Substitutions in an antibody Fv designed against a DUF6148 family protein

The target was a DUF6148 family protein from Arcobacteraceae, or possibly one domain of it: MAAWTLAEAKDFLKIWLDCEKSIAQNQAYEINGKSFTKANAAHIRKQVDFWKTEVERLEESQRTGKPSRRGPVMKRVRFLND

The starting heavy chain (HC) and light chain (LC), each numbered sequentially, were: VH: QVQLQQPGTDLVKPGASVKLSCKASGYTLDAYYMHWVKQRPGQGLEWIGNILVGFDYINQNEKFKNKATLTVDKSSSTAYMHLSSLTSEDSAVYYCAIRLNGALYWGQGTTLTVSS VL: DIVMTQSQKFMSTSVGDRVSVTCKASQNVGNDLAWYQQKPGQSPKALIYSASNRASGVPDRFTGSGSGTDFTLTISDVQSEDLTEYFCEQYYSYPYTFGGGTKLEIK

This is the structural model for those sequences.
């Protein structure tokens, strides 16, 4: 069961990569009304790593023709974790 | 159950603009994509684009980039699609939809008629 | 853009028959394929996701198969309410695209 498409997973990855880029330039980045700064670097990195892994998993599924093993998990579709 | 509420019909004149609405309820996700799809007889179903509710992050079919503008109002859980410079080619049923469990779940659709 | 082709716009069948609706993608979409049913005057209803998984509440007579470029929706023991229109959708890449539809009609 898939919560998001490969294309949508790439969107999430792009959002968190842009956030990481902004904090590297000493700027804040806003996601869903919450501001992220260098103080949040570890959390931002976790999000980038998660979405990189998800994109790789979905790309592998397309190469092999096998279904994605990861489906939607409602409590995992959150951008605002402290 | 997720519910998507759309107005049933709208009648507008050529050259005008319209803002179609889609109110979502009965879900627990903090962020999700709202999709918009156009259906005309003979043209089938055409994906217009999506917007990430929770952000103003938009993906849009290039065919519609100068026709449709997608927005959301998070406080009311309502997504909007603004259609500009209306012509008879814009007469169609417009659906909003969300993807759950790998498939789209569709609103009732708004029938837009563009007539002199 | 990925073109989704349903080569049969109309198919004739009878109640109790087995019918297969086909959908071909212009390039590999893996299993990112859904099937929808649309009755006259109604919005599309999800039948199949990820090429072969039935959506909640969909009868067992609906079966999805295929991967990559060639996909099939099979309806066994066709019921009168199944004599309506079916669309495939690829959600592998933007823009998402739909097949042109196949309408099942009484023979």
């Amino acid at each position: 069961m898939a919560a998001w498409t490969l294309a949508e997973a790439k969107d999430f990855l792009k959002i968190w990569l842009d956030c990481e880029k902004s904090i590297a330039q000493n700027q804040a980045y806003e996601i869903n009304g919450k501001s992220f700064t260098k103080a949040n670097a570890a959390h931002i990195r976790k999000q980038v790593d998660f979405w990189k892994t998800e994109v790789e998993r979905l790309e592998e599924s397309q190469r092999t023709g096998k279904p994605s093993r990861r489906g939607p998990v409602m409590k995992r579709v959150r951008f605002l974790n402290d | 159950q997720v519910q998507l509420q759309q107005p049933g019909t709208d009648l507008v004149k050529p050259g005008a603009s319209v803002k179609l609405s889609c109110k979502a309820s009965g879900y627990t996700l903090d962020a999700y994509y709202m999709h918009w799809v156009k259906q005309r007889p003979g043209q089938g179903l055409e994906w217009i684009g999506n917007i990430l509710v929770g952000f103003d992050y938009i993906n849009q079919n290039e065919k519609f980039k100068n026709k449709a503008t997608l927005t959301v109002d998070k406080s009311s859980s309502t997504a909007y699609m603004h259609l500009s410079s209306l012509t008879s080619e814009d007469s169609a049923v417009y659906y909003c939809a969300i993807r759950l469990n790998g498939a789209l779940y569709w609103g009732q659709g708004t029938t837009l008629t563009v007539s002199s | 853009d990925i073109v989704m082709t349903q080569s049969q716009k109309f198919m004739s069948t009878s109640v109790g028959d087995r019918v297969s609706v086909t959908c071909k993608a212009s390039q590999n979409v893996g299993n990112d394929l859904a099937w929808y049913q649309q009755k006259p005057g109604q919005s599309p209803k999800a039948l199949i996701y990820s090429a072969s998984n039935r959506a909640s509440g969909v009868p067992d007579r609906f079966t999805g198969s295929g991967s990559g470029t060639d996909f099939t929706l099979t309806i066994s023991d066709v019921q009168s309410e199944d004599l309506t229109e079916y669309f495939c959708e690829q959600y592998y890449s933007y823009p998402y695209t739909f097949g042109g539809g196949t309408k099942l009609e009484i023979k």

Every structure and effect described here was computed, and none was confirmed by experiment.

Carrying HC Y57D, the first variant was predicted to bind far worse than the parent sequence (the best design at any given point, here the starting one). HC Tyr57, in CDR-H2, had rested against Asp11 and Ile15 on a target helix, whereas the aspartate variant could not be placed reliably on the target. Aspartate probably cost the design twice, removing a broad ring from Ile15 and bringing a negative charge near Asp11.

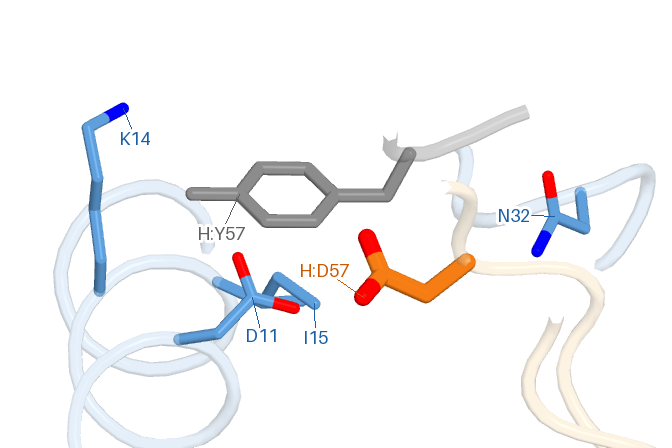
HC Y57D is shown with the old side chain in gray, the new one in orange, and target Asp11, Lys14, Ile15 and Asn32 in blue. In every panel, a dashed line is a polar contact in that particular model; the discussion ignores those that don't recur across predictions.

Predicted binding of the LC D32G variant was essentially unchanged. LC Asp32, in CDR-L1, had formed a hydrogen bond with target Gln62, which glycine only grazed. The binder also repositioned, so that the HC Gly54 backbone bonded to target Asn32 and HC Phe55 met target Ile15. These gains may have offset the loss, or the original bond may have been worth little. The substitution was not retained.

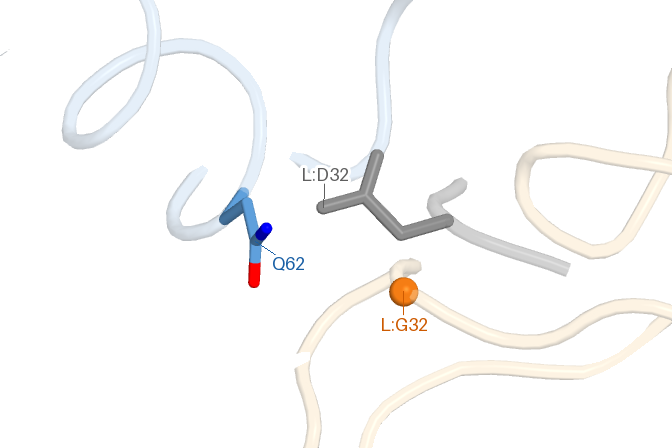
LC D32G is shown with target Gln62.

HC Y57S was evaluated next, and the prediction was unfavorable. The tyrosine's contacts with target Asp11 and Ile15 gave way to an uncertain binding geometry. Serine keeps a hydroxyl group and adds no charge, so the result suggested that the bulk of the ring mattered.

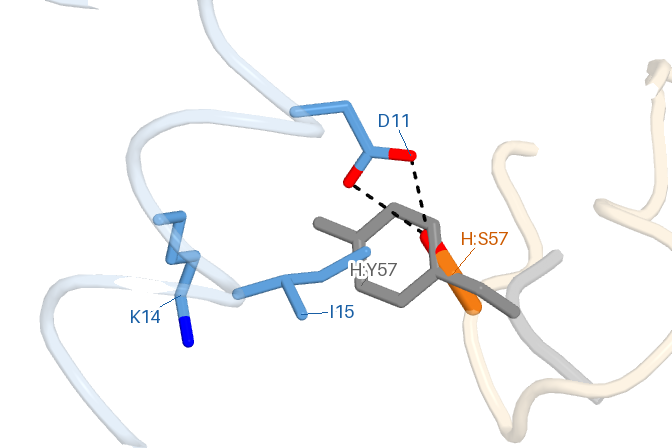
HC Y57S is shown with target Asp11, Lys14 and Ile15.

With HC Y57L in place, the target was expected to be engaged less well than by the parent sequence. Leucine is a reasonable partner for an isoleucine, yet no dependable complex emerged. A branched aliphatic group apparently could not replace the longer, flatter tyrosine across target Asp11 and Ile15.

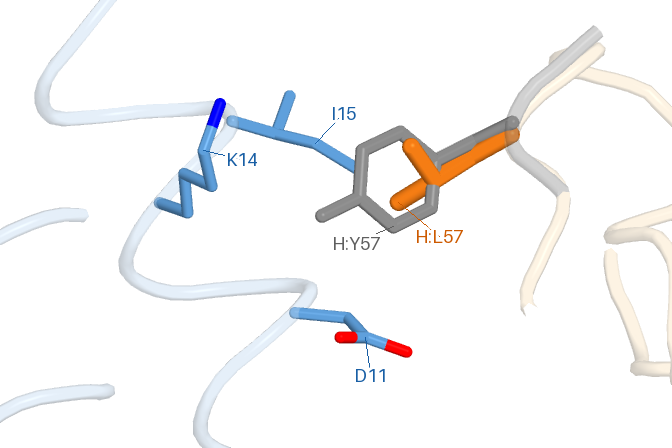
HC Y57L, overlaid on the parent complex, is shown with target Asp11, Lys14 and Ile15.

The HC Y57A mutant was predicted to bind less avidly than the parent sequence. Only a methyl group remained where the ring had covered target Asp11 and Ile15, and the placement was again uncertain. Small, polar and aliphatic replacements had thus all fallen short, consistent with a need for the ring, while the steeper decline with aspartate pointed to an added charge penalty. HC Tyr57 was kept.

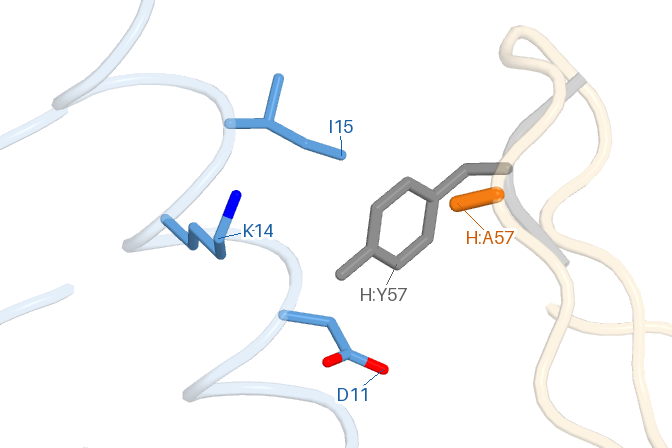
HC Y57A is shown with target Asp11, Lys14 and Ile15.

Carrying LC Y94E, the binder had weaker predicted binding than the parent sequence. LC Tyr94, in CDR-L3, had lain against target Glu8, and the glutamate variant had no well-defined position on the target. Exchanging an aromatic surface for a carboxylate beside another carboxylate was a plausible cause.

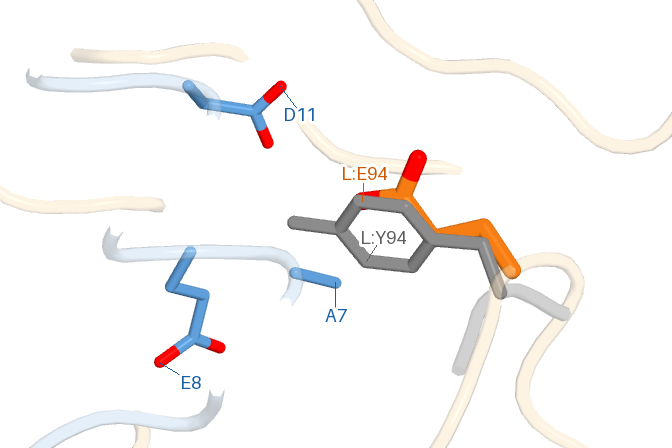
LC Y94E is shown with target Ala7, Glu8 and Asp11.

In computed binding, the LC D32Q variant was about level with the parent sequence. Glutamine leaned against target Gln62 in place of the aspartate's hydrogen bond. Together with the glycine result, this implied that neither the charge nor the bond was essential here. The parent sequence kept its aspartate.

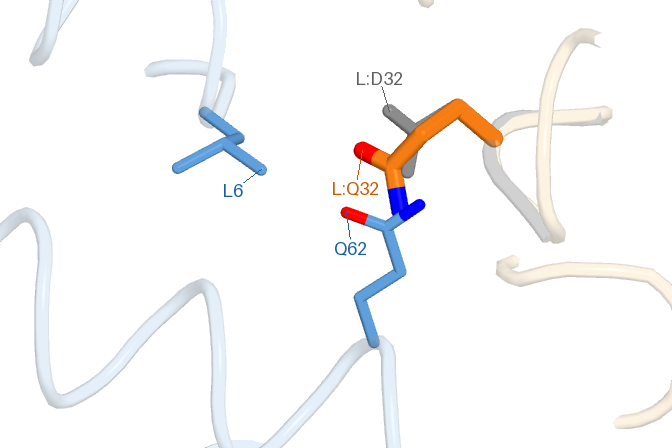
LC D32Q is shown with target Leu6 and Gln62, with the parent binder overlaid on the new complex.

HC Y33R/LC Y94H was assessed as a pair, and the predicted effect was strongly unfavorable. HC Tyr33, in CDR-H1, had contacted target Glu8 and Phe12, while LC Tyr94 also touched Glu8. Arginine might in principle pair with that glutamate, but the model found no convincing arrangement. Losing two tyrosines around one target residue may have been too disruptive, although the separate effects were unknown.

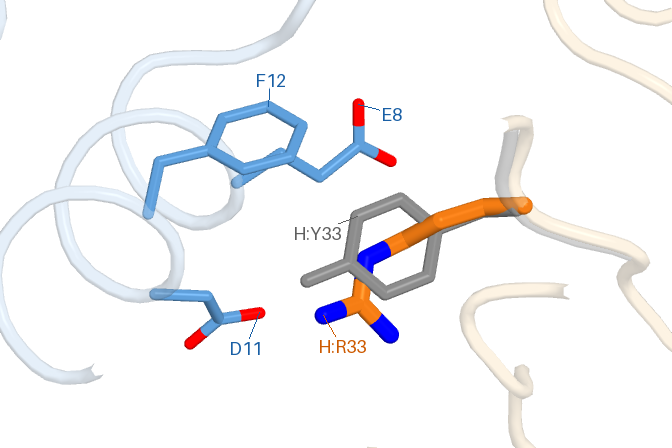
HC Y33R, from the double variant overlaid on the parent complex, is shown with target Glu8, Asp11 and Phe12.

With HC Y57D/LC Y94R in place, modelled engagement of the target was far poorer than in the parent sequence. The rings that had met target Asp11, Ile15 and Glu8 were gone, and the binder's placement was unreliable. HC Y57D had caused a large decline by itself, so the pair showed only that a positive charge at LC position 94 did not rescue it.

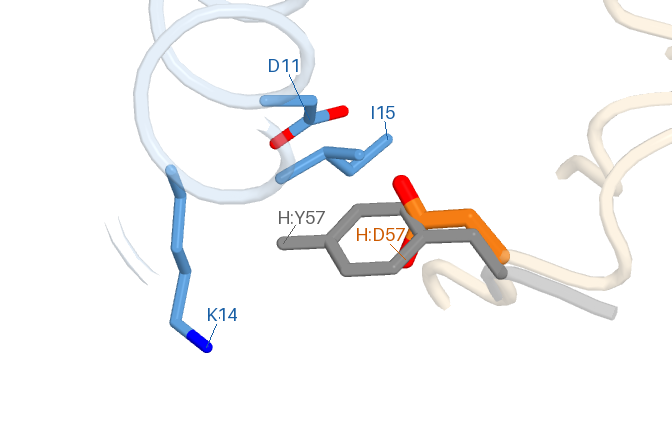
HC Y57D, from the double variant overlaid on the parent complex, is shown with target Asp11, Lys14 and Ile15.

The LC N28H mutant was expected to bind much as the parent sequence did. LC Asn28, in CDR-L1, had made no consistent contact, and histidine merely brushed target Gln62. Elsewhere, HC His35 gained a hydrogen bond to target Glu8 and HC Phe55 reached target Ile15, without net benefit. The position appeared peripheral, and the substitution was dropped.

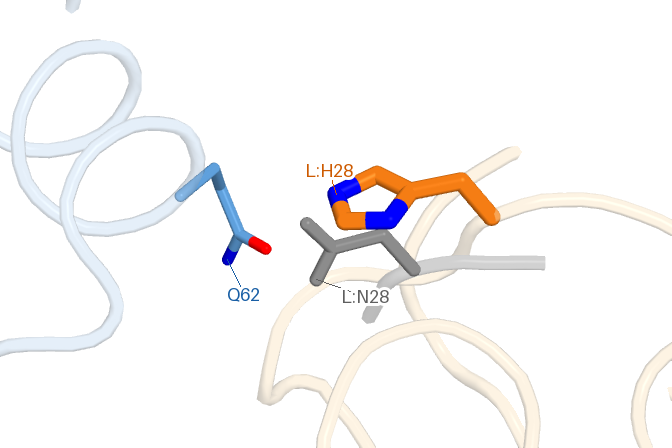
LC N28H is shown with target Gln62.

Carrying HC N59D, the binder was predicted to bind worse than the parent sequence. HC Asn59, in CDR-H2, had only lightly touched target Asp11, yet its replacement left the complex poorly defined. Because the two side chains are nearly the same size, repulsion from Asp11 or loss of the amide's hydrogen bond donor was a likelier explanation than crowding.

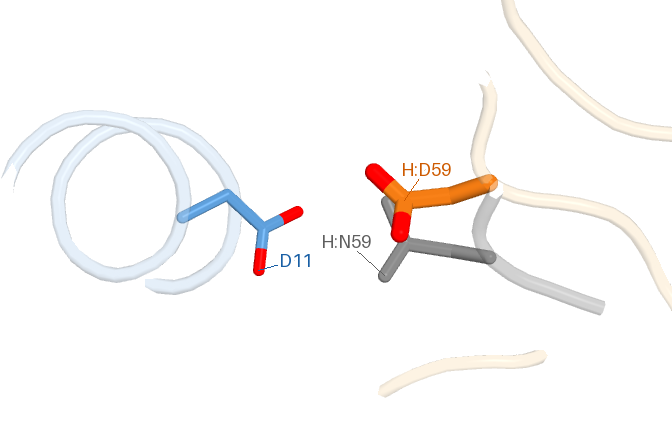
HC N59D is shown with target Asp11.

Predicted binding of the LC Y91W/Y94F variant was severely impaired. The two CDR-L3 tyrosines had sat against target Thr5 and Glu8, respectively, and no trustworthy binding mode was obtained after their replacement. Tryptophan adds bulk and phenylalanine lacks a hydroxyl, and either could have been responsible. Preserving aromatic character at both sites was evidently not enough.

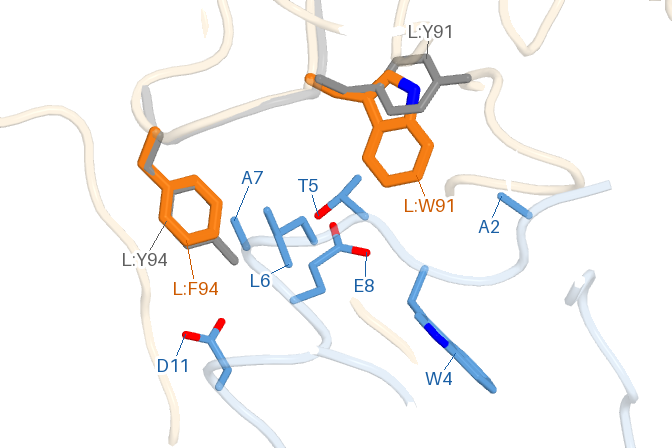
LC Y91W/Y94F, overlaid on the parent complex, is shown with target Ala2, Trp4, Thr5, Leu6, Ala7, Glu8 and Asp11.

HC A31L/Y33F was evaluated in CDR-H1, and the prediction was favorable. HC Ala31 had scarcely reached target Val77, whereas leucine nestled against target Phe12 and Ile31. HC Phe33 kept the tyrosine's contacts with target Glu8 and Phe12 and added Asp11. As the binder settled differently, HC Asp30 gained hydrogen bonds to the backbone of target Phe79 and Leu80, and close contact with Leu80. Better burial of the nonpolar surface around Phe12 was a likely explanation, though neither substitution was tested alone. This variant became the parent sequence.

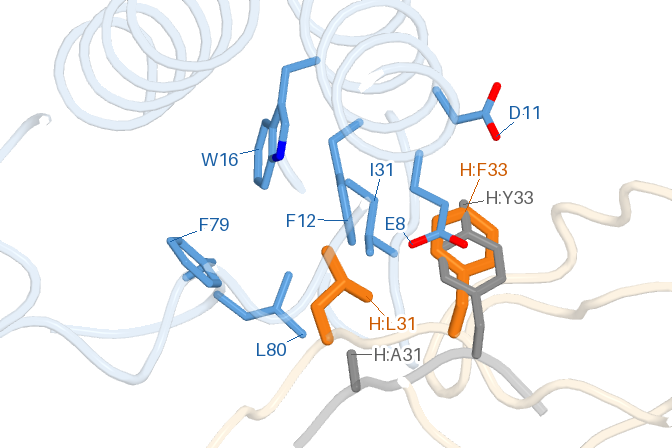
HC A31L/Y33F is shown with target Glu8, Asp11, Phe12, Trp16, Ile31, Phe79 and Leu80.

With LC Y96N in place, the target was predicted to be engaged better than by the new parent sequence. LC Tyr96, in CDR-L3, had formed hydrogen bonds with target Thr5 and Glu8, while asparagine made no lasting contact, so the local change did not explain the gain. The binder did move, however. HC Leu31 and Phe33 both reached target Trp4, and framework HC Lys74 bonded to target Asn32, while HC Asp30 lost its recent contacts with target Phe79 and Leu80. The smaller side chain may have allowed a better overall fit. It was carried forward into the parent sequence.

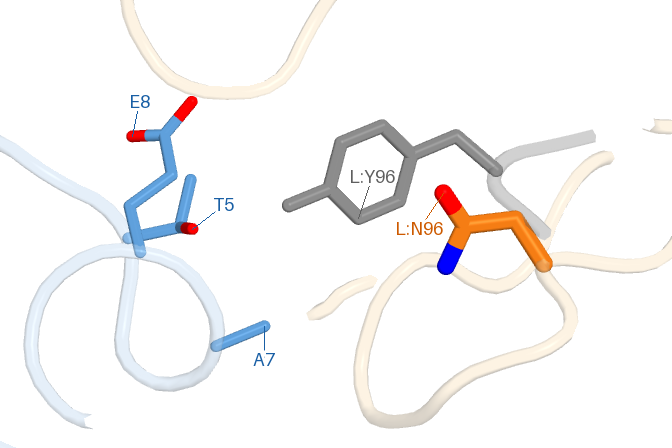
LC Y96N is shown with target Thr5, Ala7 and Glu8.

The HC R99Y mutant was expected to bind far less avidly than this parent sequence. HC Arg99, in CDR-H3, had by then only marginal contact with target Thr5 and Glu8, and tyrosine pressed more closely on Thr5. In the altered complex, HC His35 bonded to target Glu8. HC Asn101 gave up its side-chain contact with target Ala2 and its bond to Ala3, gaining a contact with Met1 and a backbone bond to Ala2, while LC Tyr92 lost target Leu6. This mixed exchange did not clearly account for so large a decline, although removing a positive charge near Glu8 may have contributed. HC Arg99 was retained.

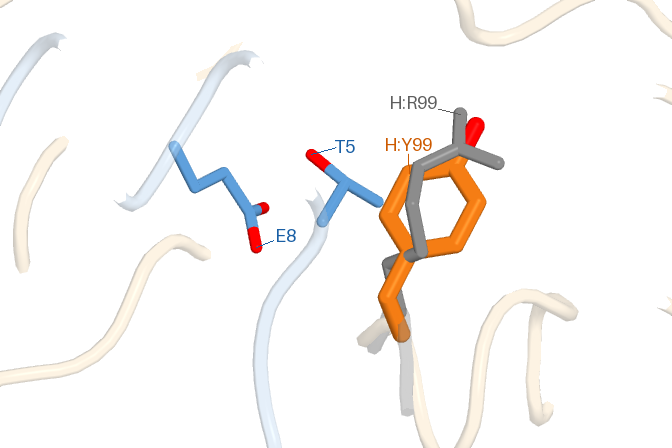
HC R99Y is shown with target Thr5 and Glu8, with the parent binder overlaid on the new complex.

The best design overall combined HC A31L/Y33F with LC Y96N. Its predicted binding was far better than that of the starting design, with moderate confidence in the modelled interface. Its sequence was: VH: QVQLQQPGTDLVKPGASVKLSCKASGYTLDLYFMHWVKQRPGQGLEWIGNILVGFDYINQNEKFKNKATLTVDKSSSTAYMHLSSLTSEDSAVYYCAIRLNGALYWGQGTTLTVSS VL: DIVMTQSQKFMSTSVGDRVSVTCKASQNVGNDLAWYQQKPGQSPKALIYSASNRASGVPDRFTGSGSGTDFTLTISDVQSEDLTEYFCEQYYSYPNTFGGGTKLEIK

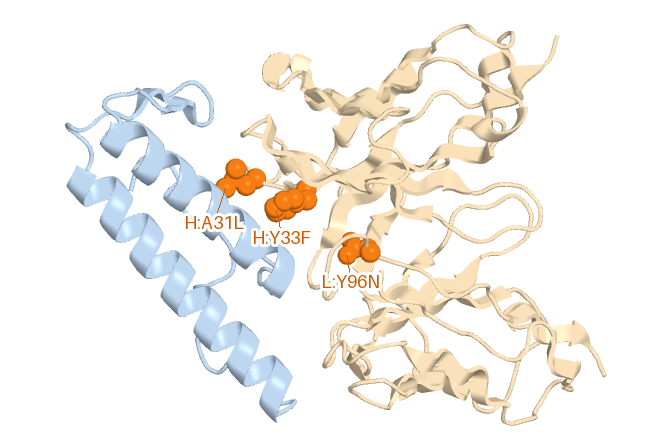
The final complex is shown with the target in pale blue, the binder in pale orange and the substituted side chains as orange spheres.

The predictions favored nonpolar coverage of the target's N-terminal helix and its surroundings. Leucine at HC 31 and phenylalanine at HC 33, introduced together, covered target Trp4 and Phe12, with HC Leu52 also meeting Phe12 and HC Phe55 contacting Ile15, Ile31 and Phe79. Tyrosine was preferred to every alternative tried at HC 57, where it spanned target Asp11, Lys14 and Ile15. LC Tyr91 and Tyr94 were also best left intact, the former beside target Thr5 and the latter beside Ala7 and Asp11.

Around the acidic Glu8 and Asp11, the models favored neutral hydrogen bond donors at HC 59 and LC 94, both finally bonded to Asp11, and arginine over tyrosine at HC 99. The smaller asparagine was preferred to tyrosine at LC 96, while LC 28 and 32, near target Gln62, tolerated the changes tried without benefit. The substitutions to avoid, on these predictions, were acidic residues at HC 57, HC 59 or LC 94, and those that stripped away the aromatic rings lying along the helix.